# Variants of a minibinder against a polyketide cyclase/dehydrase

The target was a polyketide cyclase/dehydrase from Mycobacteriales.

Target sequence: MIMPNRFVISAQRVLAATLDEVWELTSDTGRYGDWVVSVREVTAHHGPATVGKSYRERVTSVGPLTSRAEWTVRTLEPKTLRIDSGVGLAPLRDVVNIFRFAPVGDATTSMTYEFHFTLGPAPLGALVHKILRSSMAAAFDESMRALETVILSERPTQQELREGNEVR

Starting binder sequence: SAEEEEKKTEKTVRMAIVKFLKQNGVDAPEVDEDEDENPDKNMLILQALLFFFNDNEELLDDFEAHVFAKFEAAQ

Predicted structure:
């Protein structure tokens, strides 16, 4: 048995969205296909993130290949911290996603998107980390940009307010 | 140099991964021993590995042992 090393890949971005908006959308696990770049489809979920509940995703890799991941919500500190543990991403072990949130101003939020894993032996984990590091950090950053775009596009407009008064 | 030892280690690991996949019936990109970093091939190798383990998680310990053995042999 070889001692595996722990690895982290992360990105941070300041979003032009309020903490409430960011928290609400990131809590909606069924919507991850709308903004998480690697997520092609959420195939099962139990609504908003709830400690102990799981959701399943098909995640894309380069080309037509997909993998199936299952995440379980482990920590949920409102508007501050979300930690999910993951399976289905072998050979990566002890997989954890972390979202961190902090308000920067009334209409802006700092978000950090972290991905943790272990993999042994150390040379294997180091190579895998090296392969993934830049592309995954870029994908996390692009995902946070997409999150911001979804939030801004779904804010109420005059047209949506008028349509809210229409029957059926 | 330290940089050359890292390149040798990475090459050994890449070749171990490809050999493991071939032994288990998975086609994998050929490893170009003359290139130290080929992001496209590295990503395809990793994708093949991830795809394999979606259905073969019980072989993960065997895989890690395979890589460990190749790394020890390369010392």

All structures and binding effects described here were computed, and none should be taken as an experimental finding.

## 1. Phe63Met

Phe63Met was predicted to be binding-neutral. In binder helix 3, phenylalanine had touched target Pro91 and Leu124, whereas methionine reached only Leu124. A flexible hydrophobic side chain apparently served about as well as the ring. The starting design remained the parent sequence.

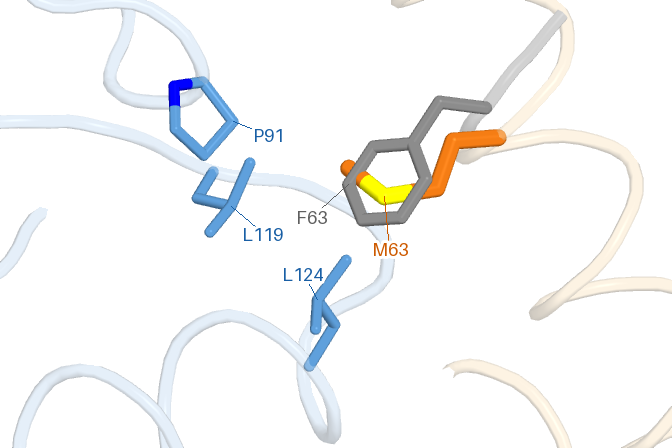
Phe63Met, with the old side chain gray, the new one orange, and target Pro91, Leu119 and Leu124 blue. Throughout, dashed lines are the polar contacts of just the one model drawn; some don't hold up in repeat predictions, and the text doesn't count them.

## 2. Phe53Ile and Asp61Lys

Judged against the parent sequence, Phe53Ile with Asp61Lys diminished predicted binding. In binder helix 2, isoleucine lost the ring's contacts with target Ala90 and Pro91. In helix 3, the charge reversal removed a salt bridge to target Arg93. Either change could have been responsible.

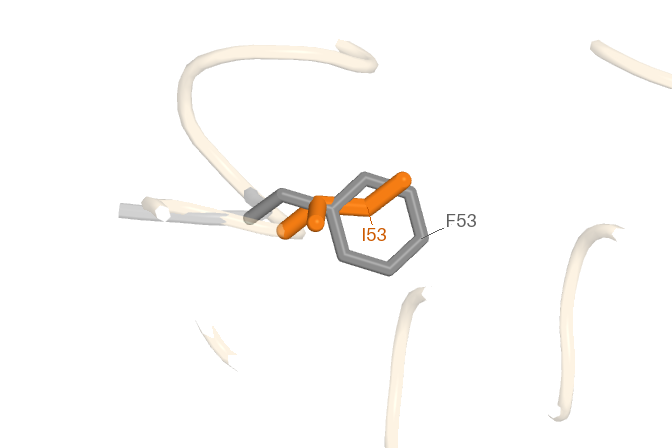
Phe53Ile, with the old binder superimposed on the new pose.

## 3. Glu10Phe

The Glu10Phe variant was predicted to bind more strongly than the parent sequence. In binder helix 1, phenylalanine gave up a salt bridge to target Lys130, but still lay against Leu127 and Lys130 and also reached Ala126. Binder Glu6 took over the salt bridge, so the ring probably buried more of this target helix at little electrostatic cost. This variant became the parent sequence.

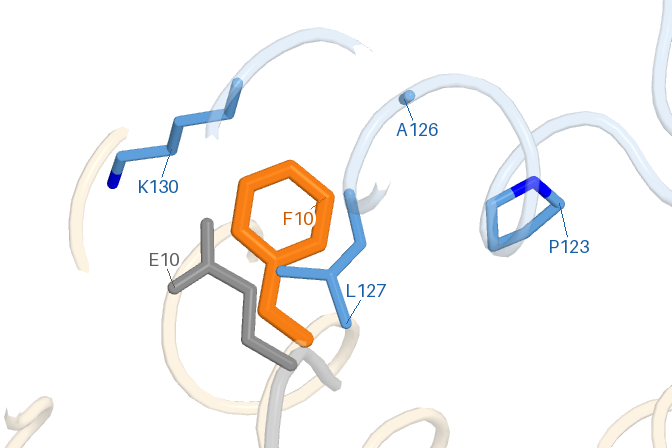
Glu10Phe beside target Pro123, Ala126, Leu127 and Lys130.

## 4. Asn42Ile

Asn42Ile was a large loss for predicted binding. Both side chains touched target Ile131 from binder helix 2, but binder Leu46 now parted from target Val128 and Leu132, and binder Glu37 lost its salt bridge to target Lys130. The branched isoleucine may have disturbed the seating of the helix.

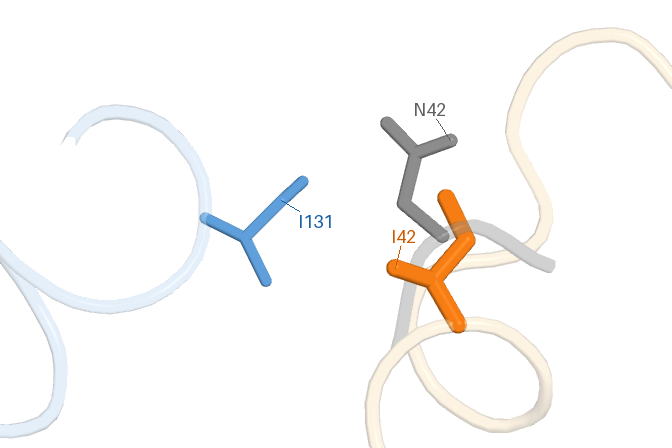
Asn42Ile beside target Ile131.

## 5. Phe53Thr

Relative to the parent sequence, Phe53Thr greatly diminished modelled binding. The small, polar threonine made no lasting contact with target Ala90 or Pro91, and binder Leu49 also lost touch with that proline. Isoleucine had shed the same contacts, suggesting that this target loop needed the reach and broad face of the ring.

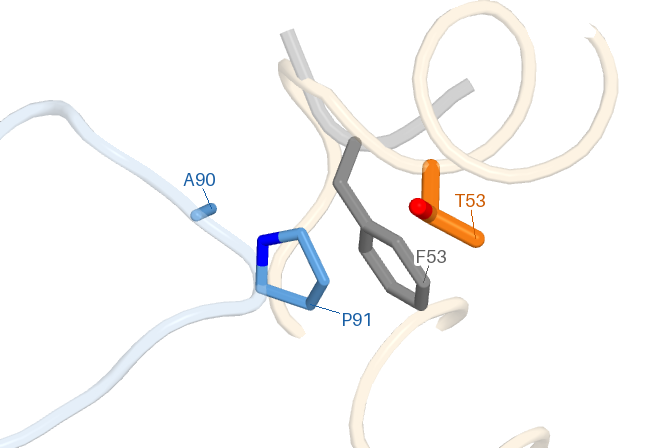
Phe53Thr with target Ala90 and Pro91.

## 6. Glu37Tyr and Met43Phe

The variant carrying Glu37Tyr and Met43Phe had weaker computed binding than the parent sequence. In a binder loop, Tyr37 traded a salt bridge with target Lys130 for packing and a backbone hydrogen bond. In helix 2, Phe43 kept target Ile131 and added Leu132 and Ser135. Binder Glu6 also lost its bridge to target Lys130, so lost charge pairing may have outweighed the extra packing.

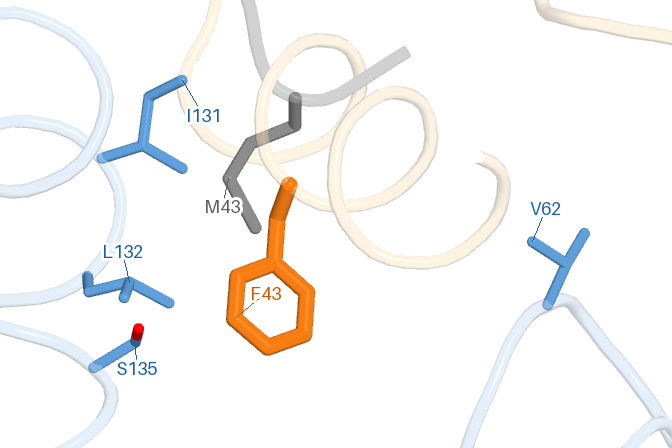
Met43Phe among target Val62, Ile131, Leu132 and Ser135.

## 7. Ile17Trp and Val67Tyr

Ile17Trp with Val67Tyr was a heavy loss for predicted binding. In binder helix 1, residue 17 switched from target Leu124 to Val128. In helix 3, residue 67 kept target Leu124 but lost Pro121. Binder Phe63 also left that leucine, suggesting that one or both larger rings crowded the fit around it.

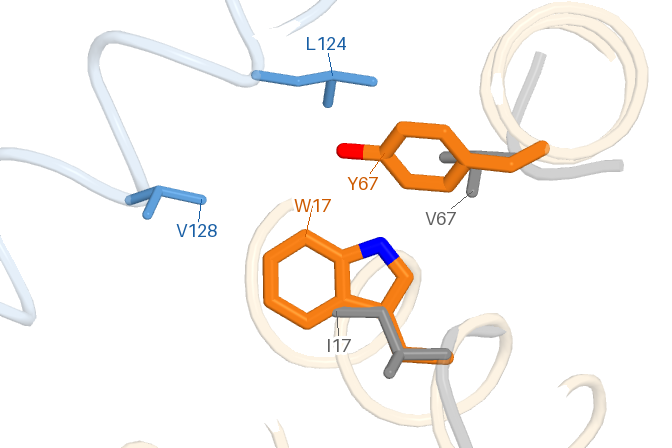
Ile17Trp and Val67Tyr near target Leu124 and Val128, with the old binder overlaid on the new pose.

## 8. Gln47Tyr and Leu60Trp

Compared with the parent sequence, Gln47Tyr with Leu60Trp sharply reduced predicted binding. In binder helix 2, Tyr47 kept target Val62 and added Gly63. In helix 3, Trp60 kept target Pro91 but exchanged Arg93 for Leu119 and Leu124. Binder Ile17 and Leu49 lost their packing, so the added bulk may have displaced useful contacts.

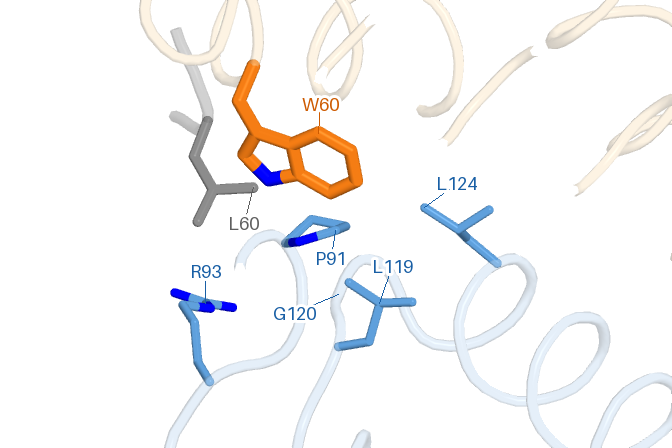
Leu60Trp among target Pro91, Arg93, Leu119 and Leu124.

## 9. Phe10Trp

The Phe10Trp variant was predicted to bind far more weakly than the parent sequence. Tryptophan touched target Ala126, Leu127 and Lys130 just as phenylalanine had, although binder Glu6 lost its salt bridge to that lysine. The contacts did not readily explain so large a drop.

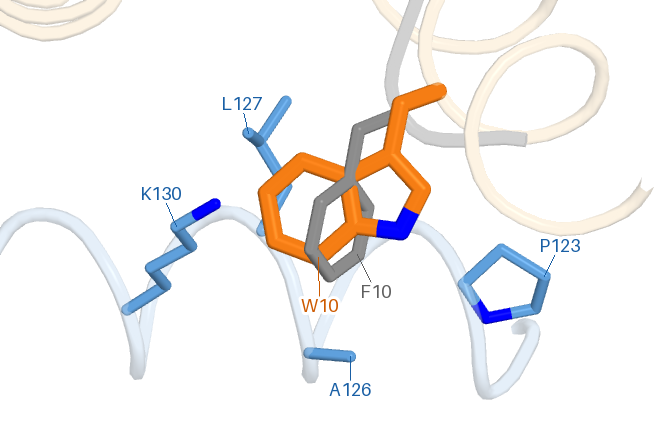
Phe10Trp beside target Pro123, Ala126, Leu127 and Lys130.

## 10. Leu60Phe and Phe68Val

Leu60Phe with Phe68Val was a loss for modelled binding. In binder helix 3, Phe60 kept target Pro91 but traded Arg93 for Leu119, while Val68 kept target Pro121 and lost Met1. Binder Glu64 no longer paired with target Arg93. As with Trp60, binder Leu49 left target Pro91, hinting that rings fitted poorly at position 60, though neither was tested alone.

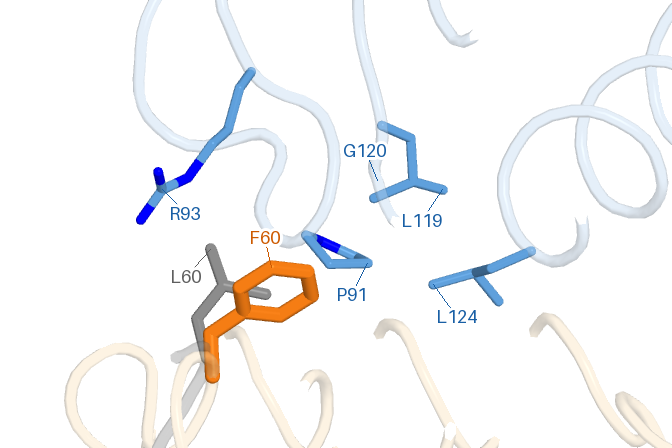
Leu60Phe among target Pro91, Arg93, Leu119 and Leu124.

## 11. Phe10Leu and Leu46Met

Judged against the parent sequence, Phe10Leu with Leu46Met greatly diminished predicted binding. The binder shifted, and its residue 10 left target Ala126 and Leu127 for Ile131 while keeping Lys130. In binder helix 2, Met46 kept target Leu132 but exchanged Val128 and Ile131 for Leu92. Either mutation could have unsettled the fit along the target helix.

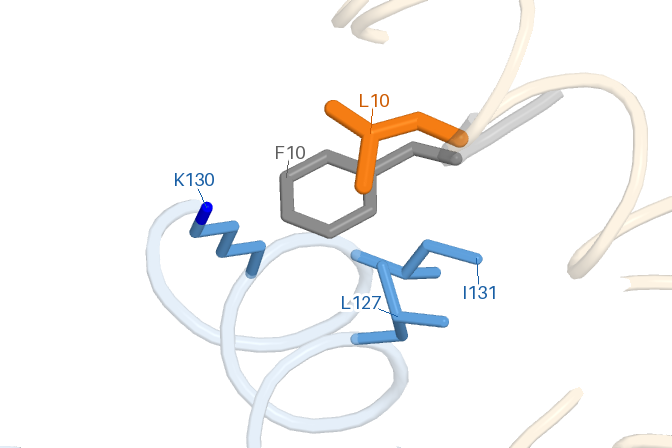
Phe10Leu near target Leu127, Lys130 and Ile131, with the old binder superimposed on the new pose.

## 12. Phe68Gln and Phe71Leu

The variant combining Phe68Gln and Phe71Leu had stronger predicted binding than the parent sequence. Near the end of binder helix 3, Gln68 kept target Pro121 and lost Met1, while Leu71 kept target Pro123 and added Pro121. Smaller side chains may have settled more easily against these rigid prolines. Both mutations were carried forward.

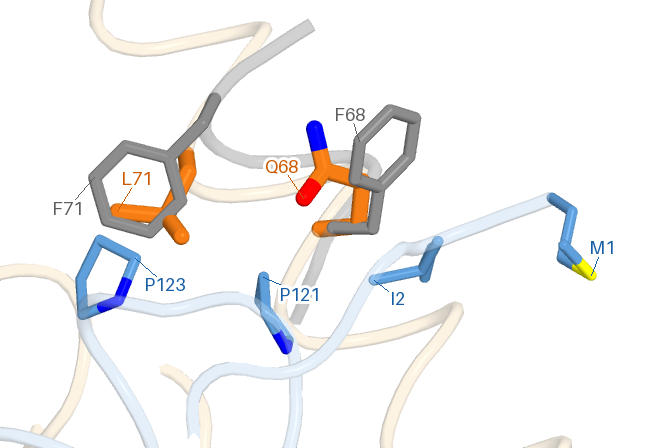
Phe68Gln and Phe71Leu with target Met1, Ile2, Pro121 and Pro123.

## 13. Met43Asp

Met43Asp was computed to be binding-neutral. Methionine had rested against target Val62 and Ile131, which the shorter, charged aspartate only grazed. That packing apparently contributed little, and the parent sequence was retained.

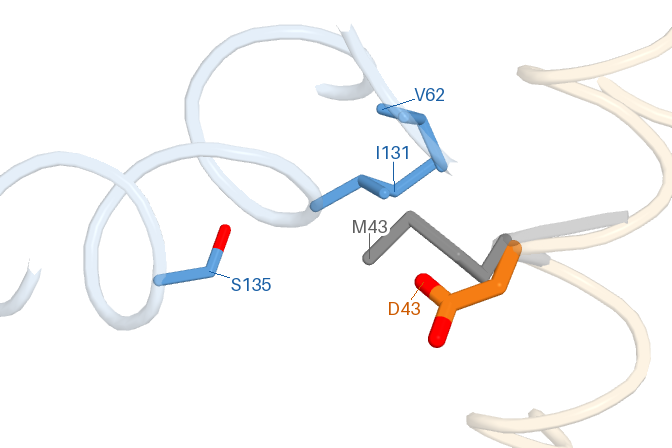
Met43Asp near target Val62, Ile131 and Ser135.

## 14. Phe10Val and Phe63Pro

Relative to the parent sequence, Phe10Val with Phe63Pro severely reduced predicted binding. The binder could not be placed reliably, so its new contacts were unknown. Valine removed the ring that had covered target Ala126, Leu127 and Lys130, while proline, lacking a backbone amide hydrogen, may have distorted binder helix 3 beside target Leu124.

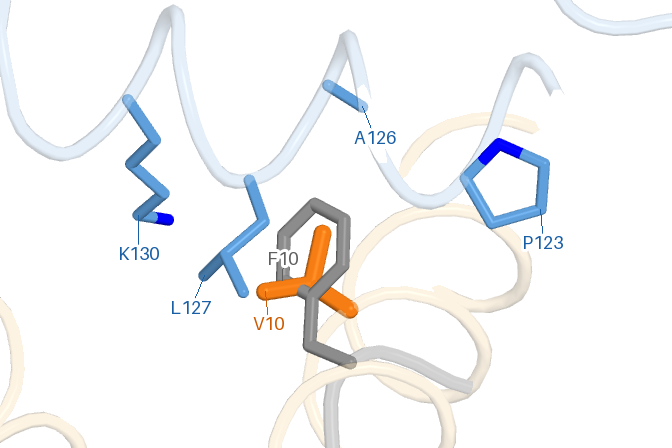
Phe10Val with target Pro123, Ala126, Leu127 and Lys130.

## 15. Leu50Phe and Phe51Gly

The variant with Leu50Phe and Phe51Gly was predicted to bind more strongly than the parent sequence. In binder helix 2, Leu50 had only skimmed the target, whereas Phe50 lay against target Val62, Pro91 and Leu92. Gly51 gave up most of the former ring's contact with target Leu65. Phe50 plausibly filled a hydrophobic space, but the mutations were not tested separately. Both entered the parent sequence.

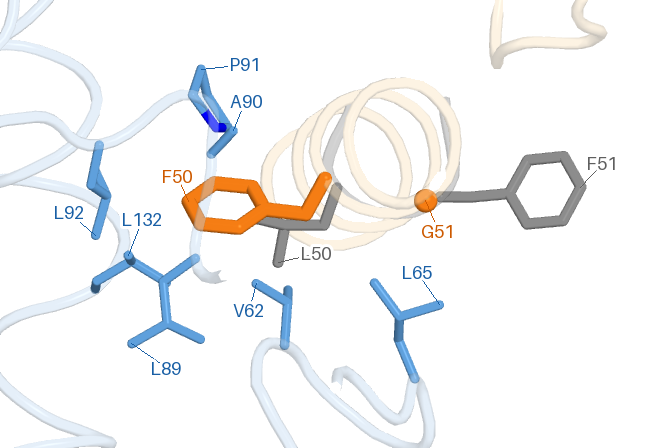
Leu50Phe and Phe51Gly among target Val62, Leu65, Pro91 and Leu92.

## 16. Gln47Leu

Gln47Leu was neutral for predicted binding. Glutamine had touched target Pro64, and leucine additionally reached Val62 and Leu65. The wider hydrophobic contact brought no evident benefit, and the mutation was not kept.

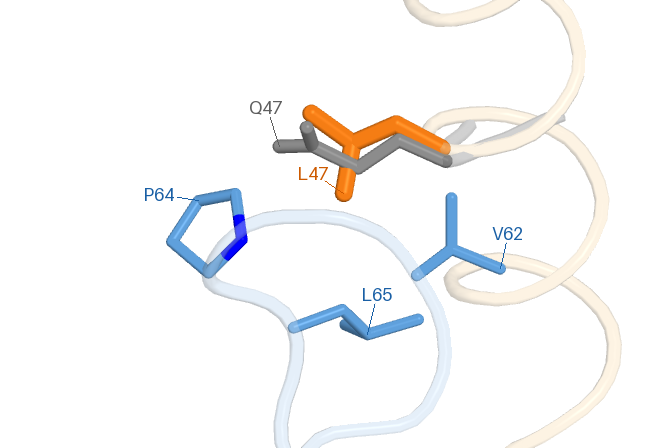
Gln47Leu beside target Val62, Pro64 and Leu65.

## The resulting design

The best design carried Glu10Phe, Leu50Phe, Phe51Gly, Phe68Gln and Phe71Leu, and ranked far above the start in predicted binding.

Final binder sequence: SAEEEEKKTFKTVRMAIVKFLKQNGVDAPEVDEDEDENPDKNMLILQALFGFFNDNEELLDDFEAHVQAKLEAAQ

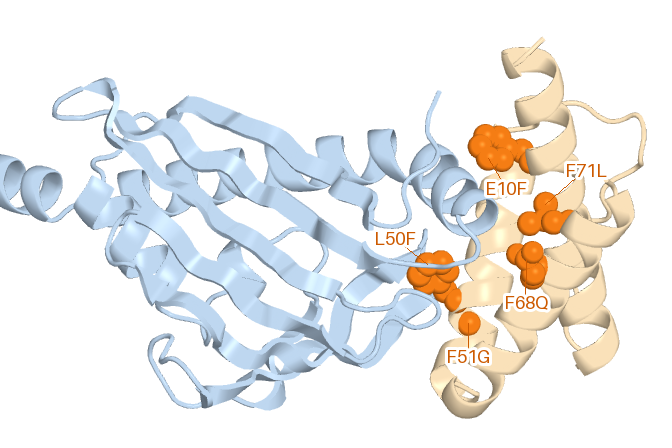
The final complex, with the target pale blue, the binder pale orange and side chains that differ from the start as orange spheres.

The predictions favored hydrophobic side chains of closely matched size. The clearest cases were binder Phe10 against target Ala126, Leu127 and Lys130, and binder Phe53 against target Ala90 and Pro91. Binder Phe50 with Gly51, and Gln68 with Leu71, were favored as pairs.

Aliphatic binder residues completed the modelled packing: Ile17 and Val67 on target Leu124, Leu46 along the target helix, and Leu60 on target Pro91. Acidic residues supplied salt bridges, from binder Glu37 to target Lys130 and from binder Asp61 and Glu64 to target Arg93. Binder positions 43, 47 and 63 each tolerated a substitution.

The predictions argued against tryptophan at binder position 10, isoleucine at 42 and loss of the ring at 53. Less certainly, because the mutations came in pairs, they disfavored aromatic bulk at 17, 60 and 67, removal of the acids at 37 and 61, and proline within helix 3.